# Substitutions in a minibinder against a Chloroflexota cupin

The target was a cupin domain-containing protein from Chloroflexota, possibly a single domain of a longer chain. Its site combined several strands with neighbouring loops. All structures and binding effects described here came from computation, not measurement.

Target sequence: MNFKDVEPIQVREIKYEGKSLKVKGTTIRWLTHRGLGGEEYQHNHALRHFTIAPEGEVPVHSHKYTQIMYLLSGRALCTALSQDGKREEREIGPGDFIYNYSFEPHGMKNLSTTEPAVFLCCIDCVDDKENCVPTY

Starting 67-residue binder: GPEEDLDELIELIEEMFEAGLINERQFRGLAMYARLLVNKKYEQGEFTLDEIKEIIRDEVENPQPQA

Predicted structure:
Amino acid sequence: MNFKDVEPIQVREIKYEGKSLKVKGTTIRWLTHRGLGGEEYQHNHALRHFTIAPEGEVPVHSHKYTQIMYLLSGRALCTALSQDGKREEREIGPGDFIYNYSFEPHGMKNLSTTEPAVFLCCIDCVDDKENCVPTY
Amino acid sequence: GPEEDLDELIELIEEMFEAGLINERQFRGLAMYARLLVNKKYEQGEFTLDEIKEIIRDEVENPQPQA
């Protein structure tokens, strides 16, 4: 299987602090997920191919699952919130990686006007519930 | 004060853990998030304690879609 054979899903909105925020220029391809194969696959993680178009953005948000982001190509500005609530921003390039703990507030912005930022994104499948199931 | 607010939030998070809504790893992350929200309340004037409780309940009970 190649990532190009997987249908991309537009990420349209996310929630943060009780508010719905629009996501700009962001698509995900679910390379592995709980709908893939039979019960013997026992998915405990989902691997996703994540693209932020030029000038695209995923606003600061949080979620129950942990995640790892690994930048494959392009440039992005990563936002995290420090313990005192201040925004910390760092530019990342290919080969850089990020671990986000459960509920850690984080965001990602593509500062390029011409090139996509492309990531692998691995999330855990917490508690065998609805996590790791794509929403089309 | 901030310590008392955080104590109330930790009690809420403990109830969620006892109810099986979050695991121990998620407990730890949510406690850190609660501290961040309390700091925003006292340093930036952004939230009441009740609003923070609602944010925390929403994060656990209505999790992000994974699109």
């Amino acid at each position: 299987m190649n990532f190009k054979d997987v249908e991309p899903i537009q990420v349209r909105e996310i929630k943060y602090e009780g508010k719905s925020l629009k996501v700009k220029g962001t698509t995900i391809r679910w390379l592995t997920h709980r709908g893939l194969g039979g019960e013997e696959y026992q998915h405990n993680h989902a691997l996703r191919h994540f693209t932020i178009a030029p000038e695209g953005e995923v606003p600061v948000h949080s979620h129950k699952y942990t995640q790892i982001m690994y930048l494959l190509s392009g440039r992005a500005l990563c936002t995290a919130l420090s313990q005192d609530g201040k925004r910390e921003e760092r530019e990342i390039g290919p080969g850089d990686f990020i671990y986000n703990y459960s509920f850690e507030p984080h965001g990602m912005k593509n500062l390029s006007t011409t090139e996509p930022a492309v990531f692998l994104c691995c999330i855990d499948c917490v508690d065998d519930k609805e996590n790791c199931v794509p929403t089309y | 004060g901030p310590e008392e607010d955080l104590d109330e939030l930790i009690e809420l998070i403990e109830e969620m853990f006892e109810a099986g809504l979050i695991n121990e790893r998620q407990f730890r992350g949510l406690a850190m998030y609660a501290r961040l929200l309390v700091n925003k309340k006292y340093e930036q004037g952004e939230f009441t304690l009740d609003e923070i409780k609602e944010i925390i309940r929403d994060e656990v009970e209505n999790p992000q879609p994974q699109a």

At the outset, the binder's helices 2 and 3 lay against target Lys15, Glu17, Tyr101 and Phe103, while its C-terminal tail reached Trp30 and Asn131. Each candidate was built from, and compared with, the best design so far, called the working design.

## Helix 2 and the tail

The substitution L30P, in helix 2, was predicted to boost binding. Proline kept the leucine's contact with target Phe103. Nearby, binder Arg28 gained a hydrogen bond to target Tyr101, while binder Arg25 lost its salt bridge to Asp124. Proline usually strains a helix, so the benefit may have come from a smaller side chain or a local adjustment. This candidate became the working design.

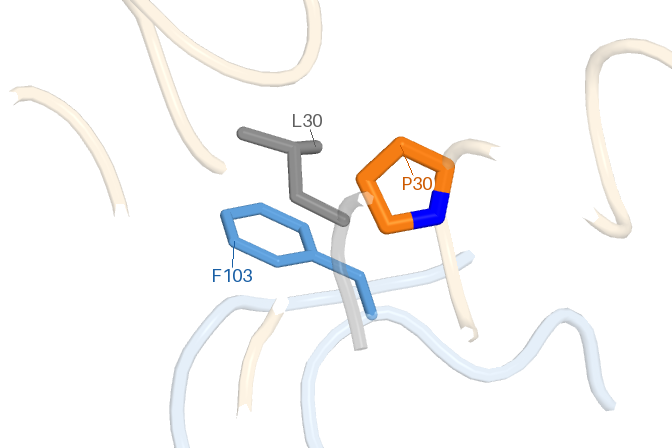
L30P beside target Phe103, with the old side chain in gray, the new one in orange and target residues in blue. In every panel, a dashed line is a polar contact in that particular model; the text follows the consensus of the predictions, so the two can differ.

Q64R, in the tail, lowered predicted affinity. The glutamine had rested against target Ile14 and His63 and hydrogen-bonded to the Lys15 backbone; with arginine, the binder could not be placed reliably. A longer, positive side chain may have been a poor fit beside Lys15. Gln64 stayed.

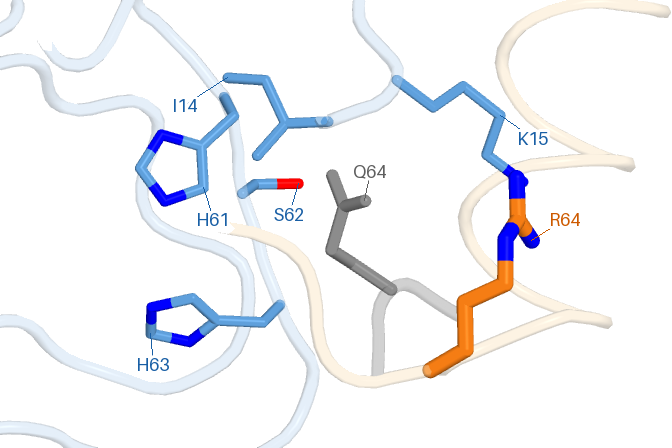
Q64R laid onto the earlier pose, with target Ile14, Lys15, Ser62 and His63.

## Helix 3

Together, I55Q and V60W were predicted to be severely deleterious. Ile55 had lain against target Glu17, and Val60 had grazed Phe103. The candidate had no dependable binding pose, so the harm could not be divided between the polar glutamine and the bulky tryptophan. Both were dropped.

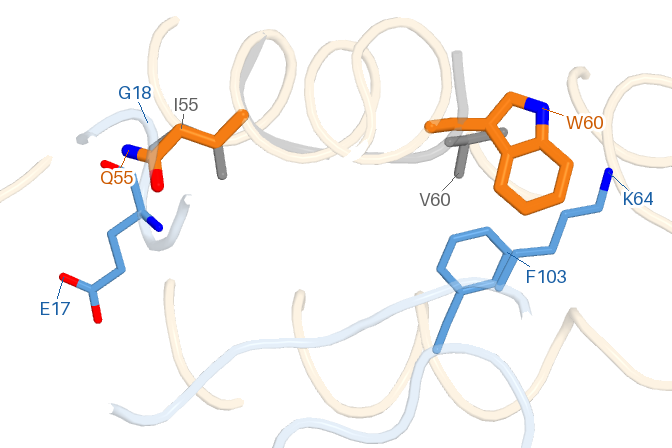
I55Q and V60W laid onto the earlier pose, with target Glu17, Gly18, Lys64 and Phe103.

With I55N alone, predicted affinity fell sharply. Isoleucine's contact with target Glu17 gave way to an uncertain placement of the binder. A hydrophobic side chain here probably covered the carbon stem of the glutamate, and may also have steadied the binder's helices, jobs that asparagine does poorly. Ile55 was retained.

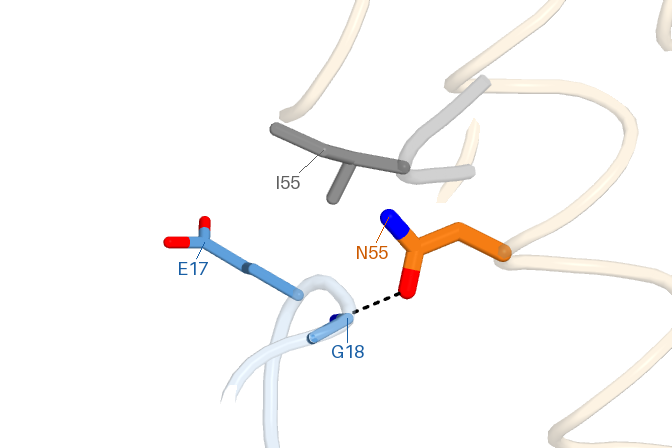
I55N near target Glu17 and Gly18.

The modelled interface deteriorated with E59Q. Glutamine preserved both the hydrogen bond to target Ser62 and the contact with Phe103, although binder Gln64 lost touch with His63. The contacts explained little, but the negative charge may have mattered near target Lys15. The glutamate stayed.

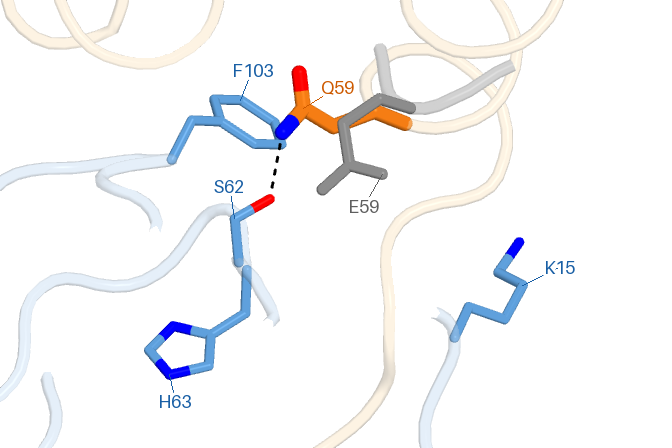
E59Q among target Lys15, Ser62, His63 and Phe103.

## The Glu17 patch and the Trp30 region

K40R in helix 2, paired with Q66D in the tail, was predicted to diminish binding. Arginine maintained the salt bridge to target Glu17 but not the lysine's snug contact with it. Aspartate still met target Trp30, but lost the glutamine's contacts with Tyr65 and Asn131 and its hydrogen bonds to Thr135 and the Val133 backbone. The loosened tail was a plausible cause, though neither substitution was tested alone. Neither was kept.

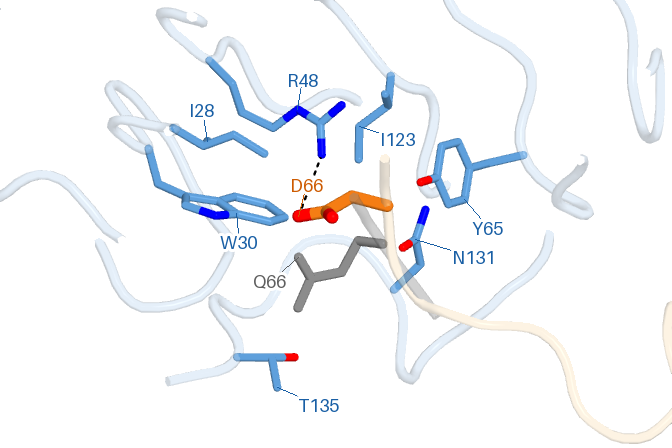
Q66D with target Trp30, Tyr65, Asn131 and Thr135.

Combining P30A in helix 2 with Q66N in the tail was predicted to be beneficial. Alanine continued to touch target Phe103, and suits a helix better than proline. The shorter amide of Asn66 gave up Gln66's contacts with target Tyr65, Asn131 and Val133, instead meeting Ile28 and hydrogen-bonding to Trp30 and to both the side chain and backbone of Thr135. The pose shifted, and binder Tyr33 gained a hydrogen bond to target Ser62. The credit could not be split, and both substitutions entered the working design.

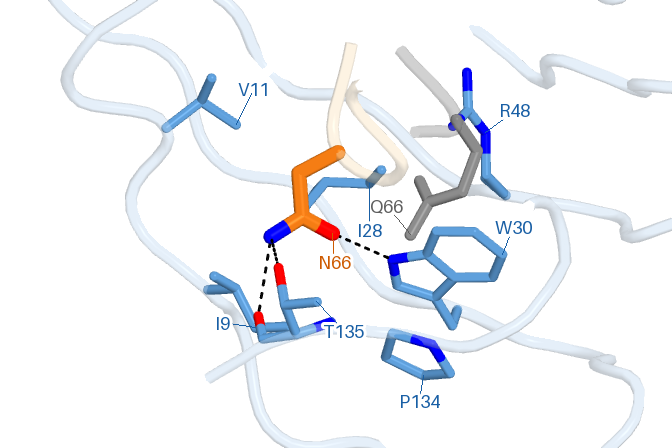
Q66N with target Ile28, Trp30 and Thr135, the old binder laid onto the new pose.

K40A in helix 2 and I55T in helix 3 together brought a large drop in predicted affinity. Alanine could not form the lysine's salt bridge to target Glu17 and only brushed Asp84 and Gly85. Threonine still touched Glu17, as isoleucine had, but binder Leu37 no longer did. The pair seemed to strip the glutamate of both its charge partner and some hydrophobic cover, and was discarded.

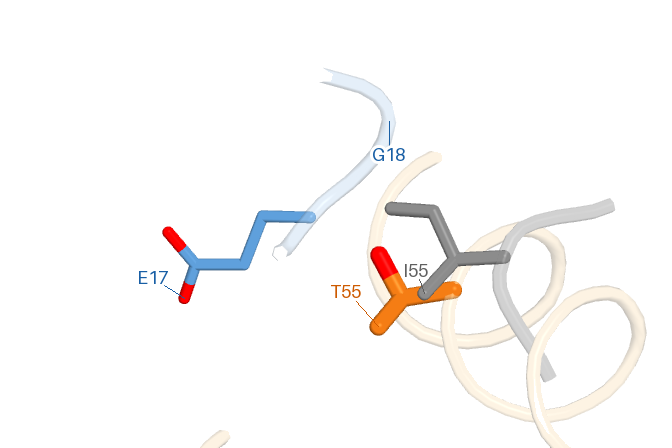
I55T near target Glu17 and Gly18.

The tail substitutions Q64Y and P65E were predicted to be deleterious. Tyrosine left the glutamine's place at target Ile14 and Lys15 for a patch including Tyr65, Val126 and Asn131. Glutamate lost the proline's contacts with target Trp30, Asn131 and Thr135 and its backbone hydrogen bond to Arg48. Binder Asn66 swung from Trp30 toward Ile14 and Lys15. The tail had rearranged, and its new contacts apparently did not repay the losses, so the working design stood.

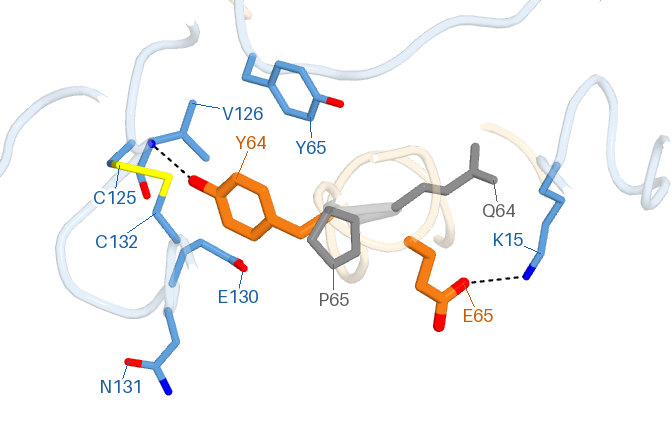
Q64Y and P65E with target Lys15, Tyr65, Val126 and Asn131.

## Around Lys64 and Ser102

R25M, early in helix 2, was predicted to be neutral. In the working design at this stage, the arginine only skimmed target Ser102, whereas methionine settled against Thr66. Trading the charge for a hydrophobic contact offered no clear advantage, and Arg25 remained.

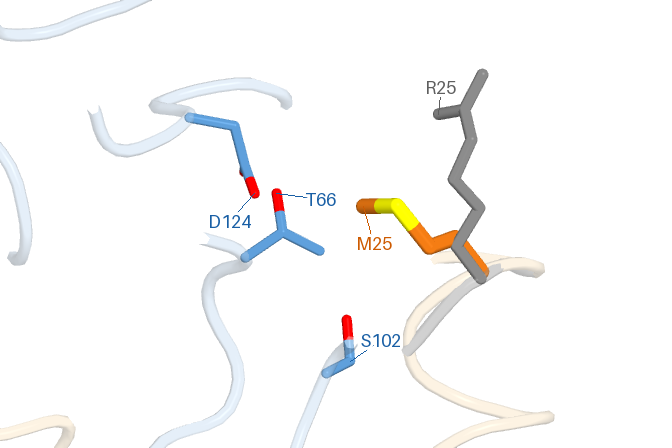
R25M near target Thr66, Ser102 and Asp124.

Predicted affinity was essentially unchanged by V60I and E61S in helix 3. Isoleucine reproduced the valine's contact with target Phe103 and its backbone hydrogen bond to Lys64. Glu61 had only a glancing contact with target Glu130, and serine made no lasting contact, so little seemed to be at stake. The pair was not adopted.

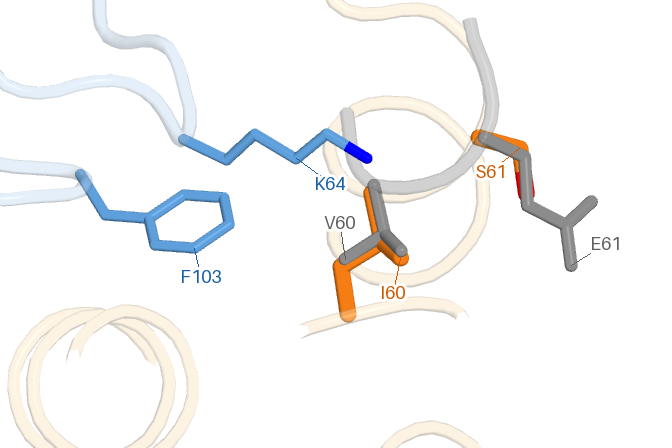
V60I and E61S with target Lys64 and Phe103.

The modelled interface improved with Q26N in helix 2. Glutamine had simply leaned on target Lys64 and Ser102, whereas asparagine hydrogen-bonded to the Lys64 backbone and to Ser102. Shortening the side chain by one carbon apparently put the amide where both partners could use it. Binder Pro63 also gained contact with target Tyr65. Asn26 was carried forward.

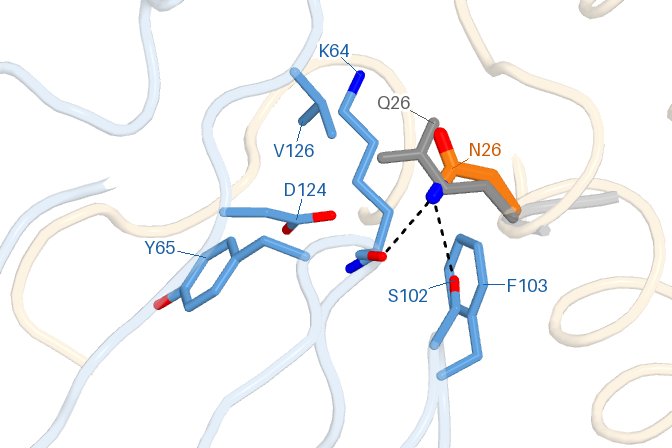
Q26N among target Lys64, Tyr65, Ser102 and Phe103.

G29A in helix 2 with N66D in the tail gave a lower predicted affinity. Alanine pressed against target Ser102, which glycine had hardly reached. Aspartate kept the asparagine's hydrogen bonds to Trp30 and Thr135, but binder Arg25 lost a salt bridge to target Asp124, present again in the working design, and binder Tyr33 lost contact with Pro105. Crowding by the methyl group or the added charge could have been responsible. Both were set aside.

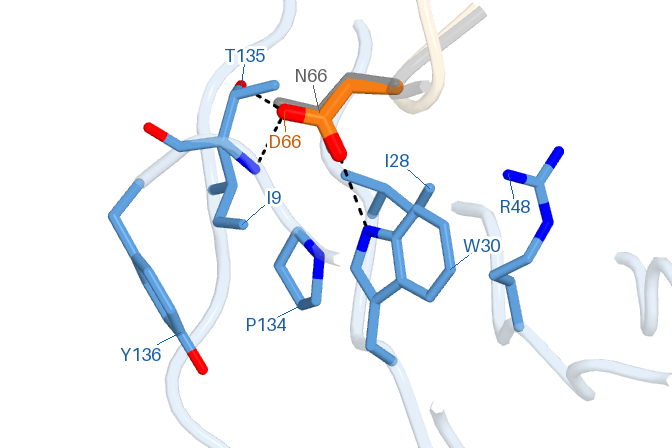
N66D with target Trp30, Arg48 and Thr135.

## The edges of the site

L36I, in helix 2, was predicted to diminish binding. Leucine had made only faint contact around target Leu81, Gln83 and Pro105. Isoleucine sat more firmly against Gln83 and Pro105, while binder Pro63 lost contact with target Lys64. The closer local fit did not explain the result; isoleucine's branch near the backbone may have suited the helix less well. Leu36 stayed.

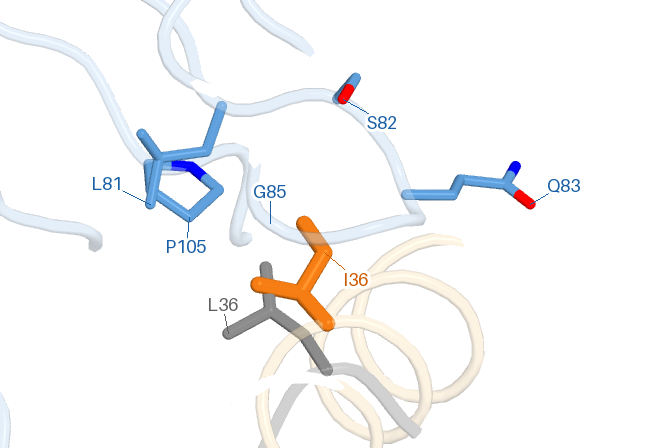
L36I beside target Leu81, Gln83 and Pro105.

In the loop before helix 2, L21K left the modelled interface about as it was. Both residues hydrogen-bonded to target Lys64 through their backbone, which probably made the side chain unimportant. Leucine was retained.

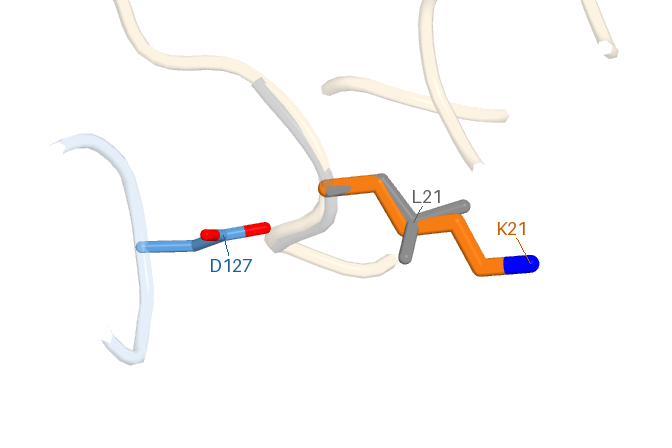
L21K near target Asp127.

The charge reversal R25E, in helix 2, was predicted to be neutral. Glutamate kept the contact with target Thr66 and replaced the arginine's salt bridge to Asp124 with a hydrogen bond to Tyr99. Taken with the methionine result, this suggested that the salt bridge was dispensable. The working design kept Arg25.

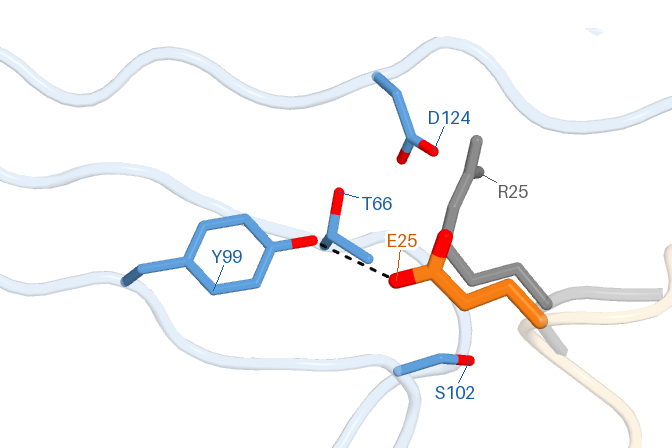
R25E among target Thr66, Tyr99, Ser102 and Asp124.

M32R, also in helix 2, made little difference to predicted affinity. Methionine had touched target Gln83 and Tyr101, and arginine touched only Tyr101. Either long side chain could presumably lie along the aromatic ring. The substitution was not taken up.

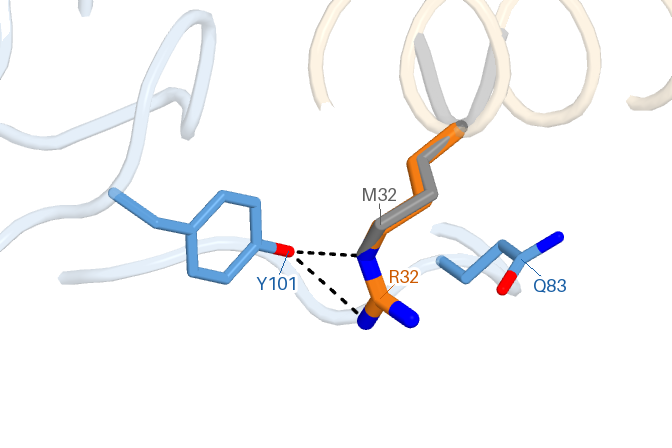
M32R with target Gln83 and Tyr101.

P63V, at the start of the tail, was likewise predicted to be neutral. Valine kept the proline's contacts with target Lys64 and Asn131 but lost Tyr65, while binder Leu36 drew closer to Leu81 and Gly85. A small nonpolar residue seemed sufficient, and Pro63 remained.

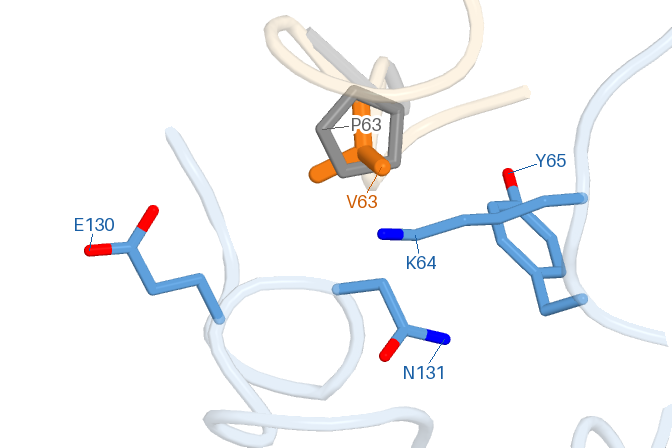
P63V with target Lys64, Tyr65 and Asn131.

## The whole interface

The best design overall was the Q26N candidate, which differed from the start by Q26N, L30A and Q66N. Its predicted binding was far better than that of the starting binder, and its interface was modelled with confidence.

Final sequence: GPEEDLDELIELIEEMFEAGLINERNFRGAAMYARLLVNKKYEQGEFTLDEIKEIIRDEVENPQPNA

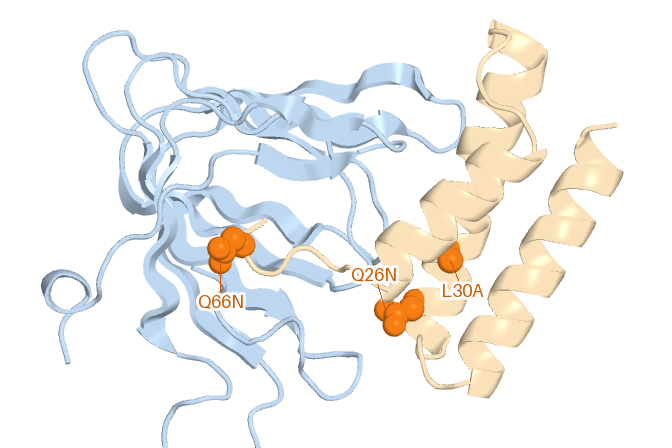
The final complex, with the target in pale blue, the binder in pale orange and side chains that differ from the start as orange spheres.

Around target Glu17, the predictions favored hydrophobic cover from binder Ile55 alongside the Lys40 salt bridge. Every candidate with a polar residue at 55 fared far worse, although only asparagine was tested alone. At target Phe103, they favored a compact residue at binder position 30, flanked by Tyr33 and by valine or isoleucine at 60. At target Ser62 they preferred binder Glu59 to its neutral amide, and at the Lys64 backbone and Ser102 they preferred the short amide of Asn26.

In the tail, the favored arrangement placed Gln64 against target Ile14 and Lys15, Pro65 against Trp30, and Asn66 within hydrogen-bonding reach of Trp30 and Thr135. The predictions argued against arginine at 64 and isoleucine at 36. Tryptophan at 60, tyrosine at 64, glutamate at 65, alanine at 29 or 40 and aspartate at 66 also warranted caution, though each appeared only in a pair. Binder positions 21, 25, 32, 61 and 63 tolerated the replacements tried and looked like the places with most freedom.